# Antibody side chains on a helical patch of SufBD

The surface covered by this antibody Fv is a mostly helical patch of a SufBD protein from Eubacteriales. A short loop leads into a helix whose exposed face mixes nonpolar side chains with charged ones.

Target sequence: MEISSYIACLTGKDAKAACALTEQIAAESRDSGHWAPHLADFAALLQHKNSLVRNRGIYILAANAKWAGQEEFGILMDEFLRHITDEKPITARQCIQALPEIAAAQPGLVPRIRKMLEHADLTGYRDSMRPLLLKDIAAVLEQLP

Starting design: VH: QVQLQESGPGLVKPSETLSLTCTVSGFSMKNKLFHWVRQAPGKGLEWLGVIFSNGDAFYNTPFTSRLTISVDTSKNQFSLKLSSVTAADTAVYYCARTESGAIDHWGQGTLVTVSS VL: EIVLTQSPDFQSVTPKEKVTITCRASQSVGTELHWYQQKPDQSPKLLIKHASQLLSGIPSRFSGSGSGTDFTLTINSLEAEDAATYYCQQDADAIITFGQGTKLEIK

Predicted starting complex, target first:
């Protein structure tokens, strides 16, 4: 099965199938680098207009950080780290919460991750969400070496 | 090692402003959340609000019009001002911090009595 | 506002007995539920964070369980020093709330 079929499912109208496939890819990524050659395709999901699709990209990329080469993964992180302040606060929280796993797998990214978290501009979020994002940021910064 | 200590007047007259300072030591205030919690005599714990070290503060709904929380990281302090107090504001006031996703350290508490 | 309701409000217990305190949330808090012990004239002390994570230095007779809306604090063999008031607390919402407290006394 070609990668284009997996991407079509992850971006498709069947949210249950897309969720199940996301979980399958992440589960397989625990023990295998099978998906690592396709990380650029999964990173393209981060630019999708639908926040559920962006969430799937975030989840898959984090699960594969340990299989990726440092230089290639660092390039993908330019777009990934923009989602620390994703327009959807739930997606921003998921992005922030994924960062400890990425930092453990890619120690060379810790300074970039720290800088982005410390300078995140949260003024665009509602009062009901901003404290939760600050809590997440504080928790991640404590876990970074 | 980690310490938080409340300070301020123990007696405040009705209609005046209650003002307290929490001095912290043994850790950096950077990127941390700080809380004020109070406990009326014989009653339970009531969360008043939180401040992040950058100055963003959030208050429990009943206090939004009367409560101000401020932080001064250069002095290792954060503070509480509660305006227009009544006898209902008599309580032990605690300062506290969040670490690893939970409120893990509390000050000793200071009793503030509102009385004429 | 997320309301936390503890049960029981008060319990008189014999040393070495198993004690169970429950906390019910008015809506799901996931695992963002924490337990505190407060002895007379002392500040609260964090016992368990995130429903089940025992803090360093807390005796292993304390344990916590649950997720969503129903949570339990268990003391497997009560010691005299455990006489205190116990509070649950949630921070799943921007507004933090505490349960009303459960007072444990020694018979």
């Amino acid at each position: 099965m070609e990668i284009s079929s997996y991407i079509a499912c992850l971006t498709g109208k069947d949210a249950k199938a897309a969720c199940a496939l996301t979980e399958q890819i992440a589960a397989e990524s625990r023990d295998s680098g099978h998906w690592a050659p396709h990380l650029a395709d999964f990173a393209a999901l981060l630019q999708h207009k639908n926040s559920l699709v962006r969430n799937r990209g975030i989840y898959i990329l984090a699960a594969n950080a340990k299989w990726a080469g440092q230089e290639e993964f660092g390039i993908l992180m330019d777009e990934f780290l923009r989602h620390i302040t994703d327009e959807k606060p739930i997606t921003a929280r998921q992005c922030i919460q994924a960062l400890p796993e990425i930092a453990a797998a890619q120690p060379g990214l810790v300074p970039r991750i720290r800088k982005m978290l410390e300078h995140a501009d949260l003024t665009g979020y509602r009062d009901s969400m901003r404290p939760l994002l600050l809590k997440d940021i504080a928790a991640v910064l404590e876990q970074l070496p | 090692q980690v310490q938080l200590q409340e300070s301020g007047p123990g007696l405040v007259k009705p209609s005046e402003t209650l003002s307290l300072t929490c001095t912290v030591s043994g850790f950096s205030m950077k990127n941390k959340l700080f809380h004020w919690v109070r406990q009326a005599p014989g009653k339970g714990l009531e969360w008043l609000g939180v401040i992040f070290s950058n100055g963003d503060a959030f208050y429990n709904t009943p206090f939004t019009s009367r409560l101000t929380i401020s932080v001064d990281t250069s002095k290792n302090q954060f503070s509480l001002k509660l305006s227009s107090v009544t006898a209902a504001d008599t309580a032990v006031y605690y300062c506290a911090r969040t670490e690893s996703g939970a409120i893990d350290h509390w000050g000793q508490g200071t009793l503030v009595t509102v009385s004429s | 506002e997320i309301v936390l309701t503890q049960s029981p409000d008060f319990q008189s217990v014999t040393p070495k007995e198993k004690v169970t305190i429950t906390c019910r949330a008015s809506q799901s808090v996931g695992t963002e539920l924490h337990w505190y012990q407060q002895k007379p004239d002392q500040s609260p002390k964090l016992l368990i964070k995130h429903a089940s994570q025992l803090l360093s230095g807390i005796p292993s007779r304390f344990s916590g369980s649950g997720s969503g809306t129903d949570f339990t604090l268990t003391i497997n063999s009560l010691e005299a020093e455990d006489a205190a008031t116990y509070y649950c607390q949630q921070d799943a919402d921007a507004i933090i709330t505490f349960g009303q407290g459960t007072k444990l006394e020694i018979k």

Every structure and every effect on binding described here comes from computation rather than measurement. Residues are numbered sequentially along each chain, not by an antibody scheme. Binder residues are marked VH or VL, and unmarked residues belong to the target. Each mutant is compared with the parent, the best design up to that point.

## The heavy-chain loops along the helix

Problem: What happens on changing VH Phe52 to Leu, in CDR-H2?

Solution: The mutant is predicted to bind far worse, and the parent stays. The original ring rests against Leu134, while the mutant yields no reliable model of the complex. Leucine is also hydrophobic, so the ring's size or flat shape probably matters.

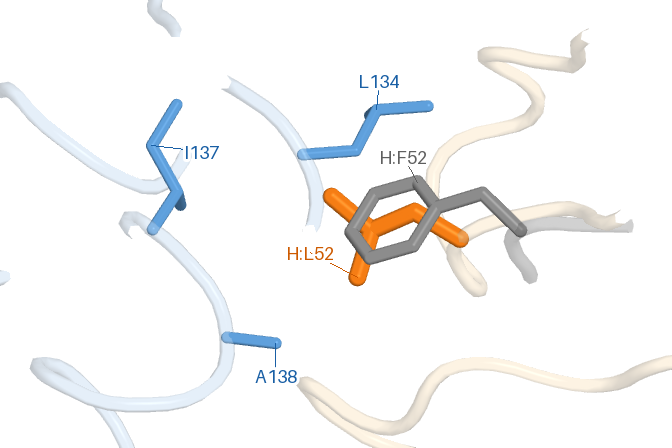
VH Phe52 to Leu beside Leu134, Ile137 and Ala138, with the old side chain gray, the new one orange and target residues blue. The close-ups each come from a single predicted structure, whose polar contacts are dashed; the discussion ignores those that don't recur across predictions.

Problem: In CDR-H3, how do VH Ser100 to Lys and VH Gly101 to Glu fare together?

Solution: The calculation strongly disfavors the pair. In the parent, the backbone of VH Ser100 hydrogen-bonds to Glu142, and VH Gly101 makes no lasting contact. The mutant cannot be placed on the target with confidence. Long, charged side chains may distort this loop, but neither replacement can be blamed individually.

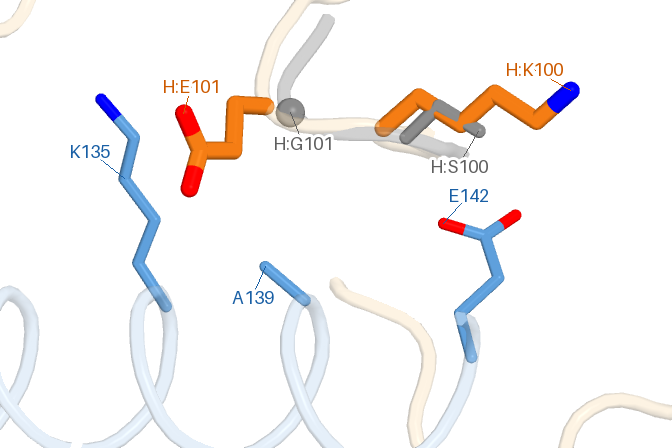
VH Ser100 to Lys and VH Gly101 to Glu, with Lys135, Ala139 and Glu142.

## CDR-H1 and the light-chain edge

Problem: VH Lys32 to Glu reverses a charge in CDR-H1. What follows?

Solution: The replacement is predicted to be neutral and is not kept. Neither side chain holds a steady contact with the target here, which may be why the reversal is tolerated.

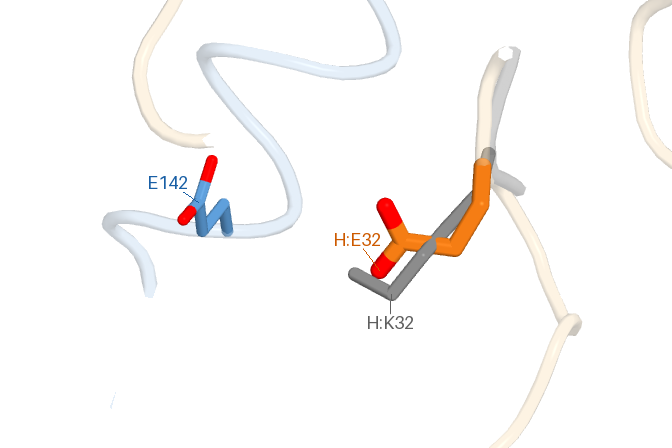
VH Lys32 to Glu, shown with Glu142.

Problem: What comes of combining VL Glu32 to Asp in CDR-L1 with VL Asp93 to Gly in CDR-L3?

Solution: Predicted affinity is about the same, so the parent stands. The shorter acid preserves the salt bridge to Lys135, and VL residue 93 only grazes Leu132 in either form. VH Leu33 gains a contact with Ala138, without evident benefit.

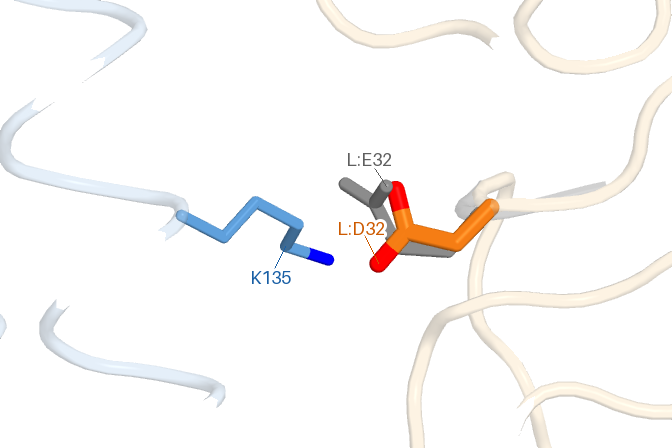
VL Glu32 to Asp, shown with Lys135.

Problem: Back in CDR-H1, what does VH Asn31 to His do?

Solution: This mutant is predicted to bind better and becomes the parent. Asparagine lies against Leu141. Histidine keeps that contact and also reaches Glu118, touching it and forming a hydrogen bond, while VH Phe52 picks up Pro131. A ring with polar nitrogens plausibly suits a spot where a leucine adjoins an acid.

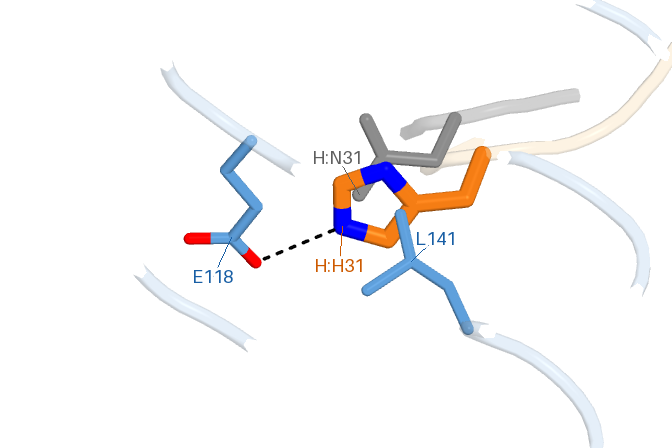
VH Asn31 to His, with Glu118 and Leu141.

Problem: Next door, how does VH Lys32 to Tyr fare?

Solution: It is predicted to be very harmful. Both side chains merely brush Glu142, but in CDR-H2, VH Phe52 loses Pro131 and VH Phe58 loses Arg130 and Leu134. Since glutamate is tolerated here in the earlier parent, the bulky ring shifting the fit is a likelier cause than the lost positive charge.

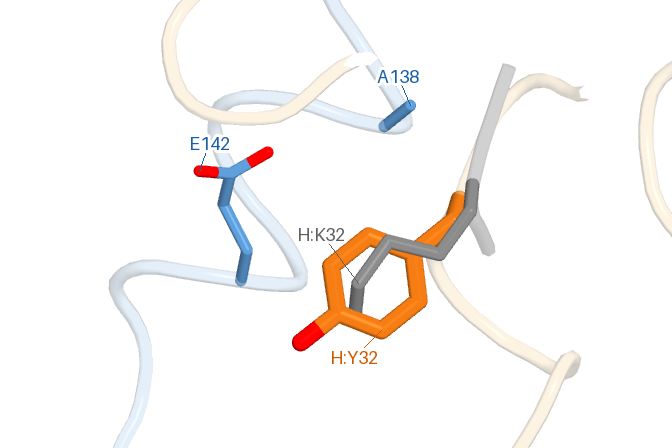
VH Lys32 to Tyr, with Ala138 and Glu142.

## The start of the helix, from Arg130 to Leu134

Problem: What is the effect of VH Phe58 to Trp in CDR-H2?

Solution: Predicted affinity is lower. Phenylalanine lies across Arg130, Pro131 and Leu134. Tryptophan gives up Arg130, and VH Phe52 parts from Pro131, suggesting that the larger ring fits this surface less closely.

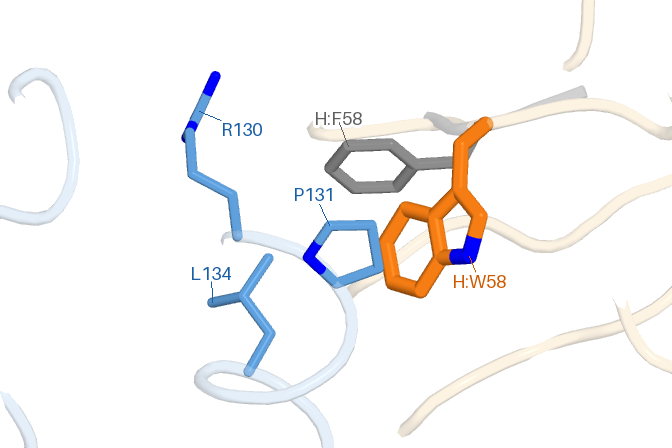
VH Phe58 to Trp, with Arg130, Pro131 and Leu134.

Problem: VH Asp56 to Glu lengthens an acid in the same loop. What results?

Solution: The change is predicted to be harmless, though it brings no gain and is not kept. Either acid forms a salt bridge with Arg130 and leans on Leu134, so both lengths appear to serve.

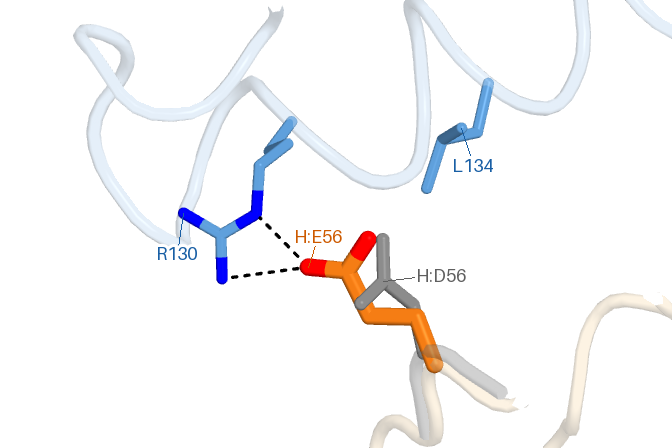
VH Asp56 to Glu, with Arg130 and Leu134.

Problem: How does the design respond to VL Asp93 to Ser?

Solution: The calculation has no real preference, and the parent is unchanged. Both residues sit at the fringe of Leu132, where the negative charge seems to contribute little.

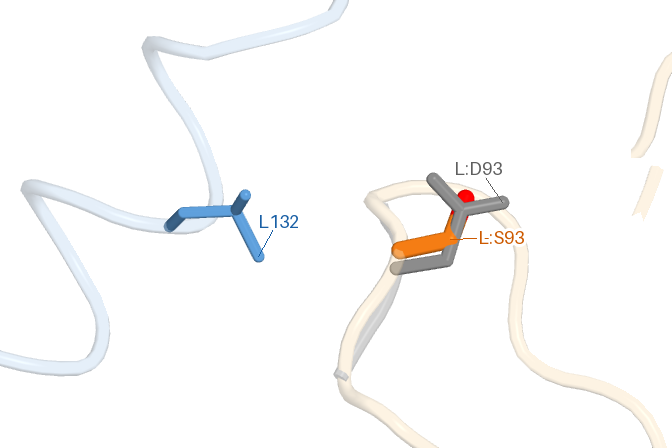
VL Asp93 to Ser, shown with Leu132.

Problem: What about VH Asp56 to Asn, an amide in place of the acid?

Solution: This replacement is predicted to be deleterious. Asparagine still touches Leu134, but the salt bridge to Arg130 is gone. Taken with the glutamate mutant, this suggests that charge matters more here than length.

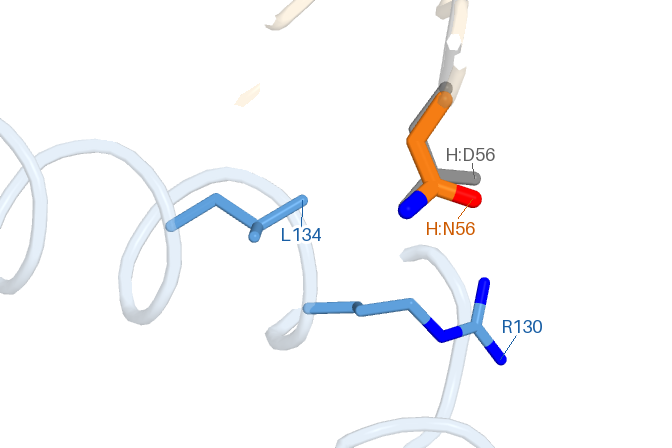
VH Asp56 to Asn, with Arg130 and Leu134.

Problem: What happens when VH Asp56 to Glu is paired with VL Asp93 to Phe?

Solution: The pair is predicted to be beneficial, and both replacements pass into the new parent. VH Glu56 keeps the salt bridge and now lies along Arg130 instead of Leu134. VL Phe93, like the aspartate, hardly meets Leu132. Because VH Glu56 alone is neutral, the gain may come from the phenylalanine or from the combination. The contacts do not settle which.

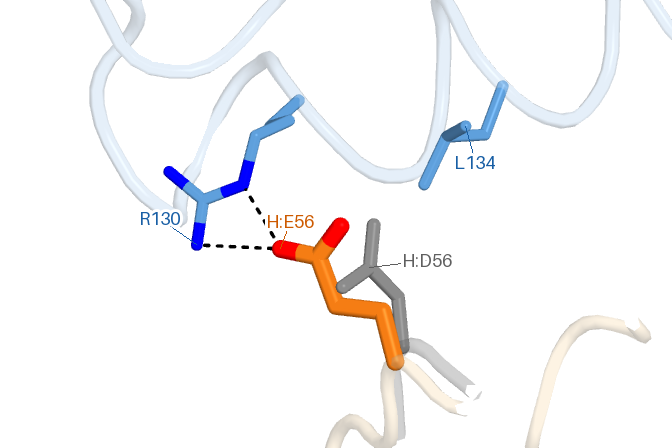
VH Asp56 to Glu in the paired mutant, with Arg130 and Leu134.

## Around Glu142 and Lys135

Problem: In CDR-H3, what does VH Glu99 to Ser do?

Solution: Predicted affinity is higher, and this mutant becomes the parent. The glutamate presses against Glu142, putting negative charges side by side. Serine offers Glu142 a hydrogen bond instead, and VH His31 gains contact with Ala138. Exchanging repulsion for a polar partnership probably accounts for the gain.

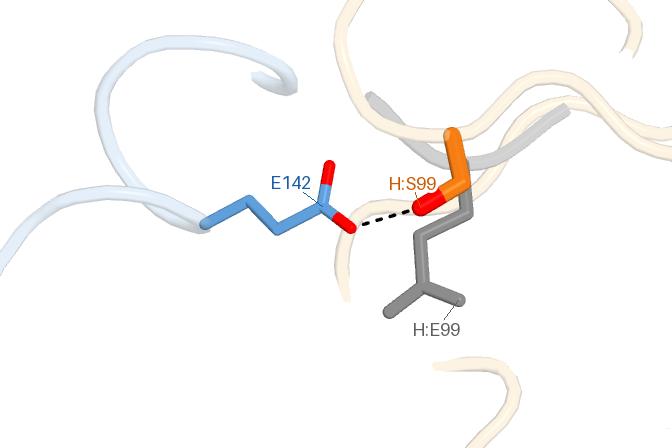
VH Glu99 to Ser, shown with Glu142.

Problem: At the same position, how does VH Ser99 to Asp compare?

Solution: The mutant is predicted to bind worse. The hydrogen bond gives way to a like charge near Glu142, and VH His31 loses Ala138. Both acids trail serine, which supports repulsion as the explanation.

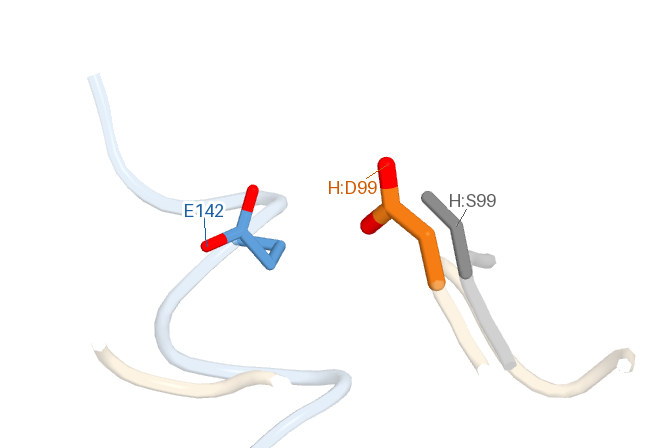
VH Ser99 to Asp, shown with Glu142.

Problem: What follows from VL Glu32 to Lys together with VL Phe93 to Ser?

Solution: The combination is predicted to be neutral and is not carried forward. In this parent VL Glu32 only skims Lys135, so there may be little to lose, although the new lysine comes near the target's positively charged Arg93. VL residue 93 stays marginal to Leu132. Elsewhere, VL Ala94 gains Pro131 while VH His31 loses Ala138, and such small effects may cancel.

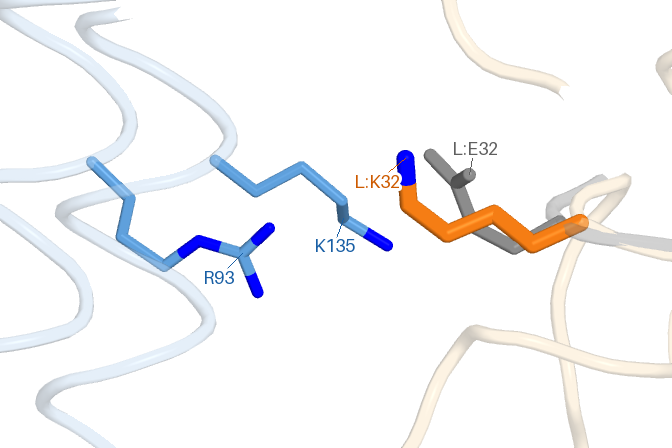
VL Glu32 to Lys, with the target's Arg93 and Lys135.

## Across Pro131 and along the helix face

Problem: How do VH Phe58 to Trp and VL Phe93 to Met perform together?

Solution: They are strongly disfavored by the calculation. Tryptophan holds Arg130 and Pro131 but loses Leu134, and methionine scarcely reaches Leu132, just like its predecessor. VH Phe52 also loses Lys135, and VH His31 loses Ala138. The earlier single mutant makes tryptophan a suspect, but methionine's share is unknown.

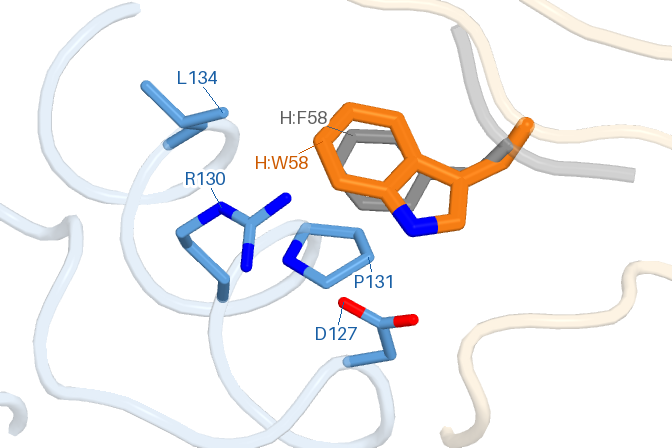
VH Phe58 to Trp, with Asp127, Arg130, Pro131 and Leu134.

Problem: What does a smaller side chain do there, as in VH Phe58 to Val?

Solution: Predicted affinity is much lower. Valine reaches Pro131 but neither Arg130 nor Leu134. VH Phe52 loses Lys135, and the backbone hydrogen bond from VH Ser100 to Glu142 disappears. New contacts of VH His31 with Glu118 and VL Ala94 with Pro131 do not compensate. With larger and smaller residues both disfavored, phenylalanine appears well matched to the space.

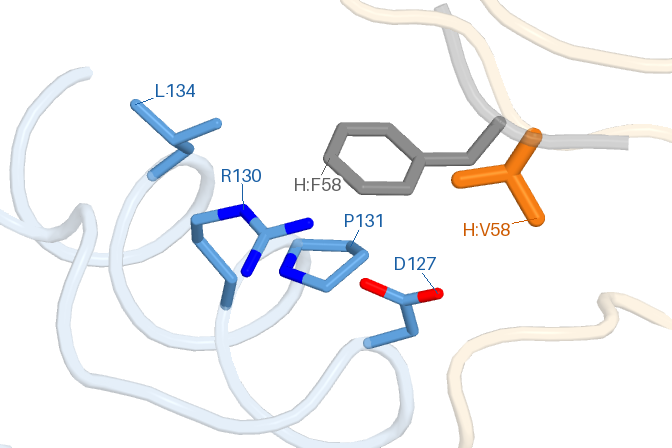
VH Phe58 to Val, with Asp127, Arg130, Pro131 and Leu134.

Problem: What is the result of VH Ser99 to Asn with VL Asp91 to Gln, in CDR-H3 and CDR-L3?

Solution: The pair is predicted to be harmful, so the parent remains. Asparagine loses serine's hydrogen bond and only brushes Glu142. Glutamine rests against Lys135 and keeps the backbone hydrogen bond to it, but cannot form the salt bridge. VH His31 also loses Ala138. Either replacement, or both, could be responsible.

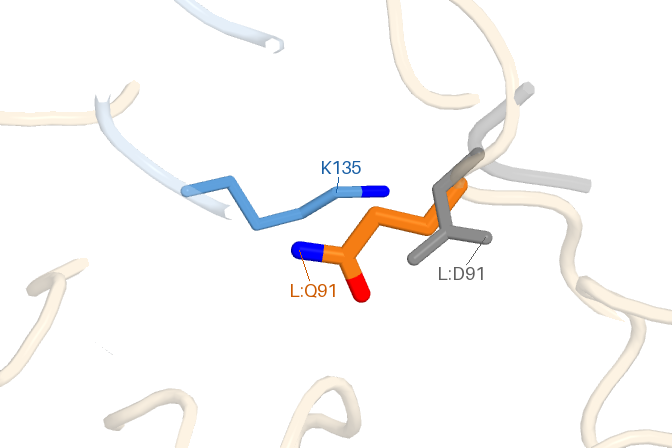
VL Asp91 to Gln, shown with Lys135.

## The whole interface

The best design of the series carries VH Asn31 to His, VH Asp56 to Glu, VH Glu99 to Ser and VL Asp93 to Phe. It is predicted to bind far better than the starting design, and its interface is modelled with confidence.

Final design: VH: QVQLQESGPGLVKPSETLSLTCTVSGFSMKHKLFHWVRQAPGKGLEWLGVIFSNGEAFYNTPFTSRLTISVDTSKNQFSLKLSSVTAADTAVYYCARTSSGAIDHWGQGTLVTVSS VL: EIVLTQSPDFQSVTPKEKVTITCRASQSVGTELHWYQQKPDQSPKLLIKHASQLLSGIPSRFSGSGSGTDFTLTINSLEAEDAATYYCQQDAFAIITFGQGTKLEIK

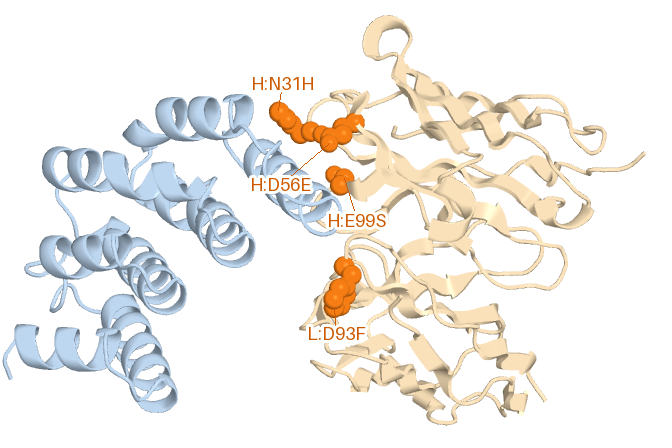
The final complex, with the target pale blue, the binder pale orange and the side chains that differ from the start as orange spheres.

The predictions favor an aromatic center, with phenylalanines at VH 52 and VH 58 together covering Arg130, Pro131, Leu134 and Lys135. Around it they favor complementary charges: an acid at VH 56 for Arg130, and probably aspartate at VL 91 for Lys135.

Farther along the helix, they favor a small, uncharged hydrogen-bond donor at VH 99, which joins the VH Ser100 backbone in holding Glu142. VH Lys32 also pairs with Glu142 in the final model, though its charge appears dispensable in the starting design. Histidine is preferred to asparagine at VH 31, where it finally rests against Ala138, Leu141 and Glu142. VL 32 and VL 93 appear more tolerant.

The calculations argue against leucine at VH 52, resizing VH Phe58, neutralizing VH 56, tyrosine at VH 32, long charged residues at VH 100 and VH 101 together, and an acid at VH 99 facing Glu142.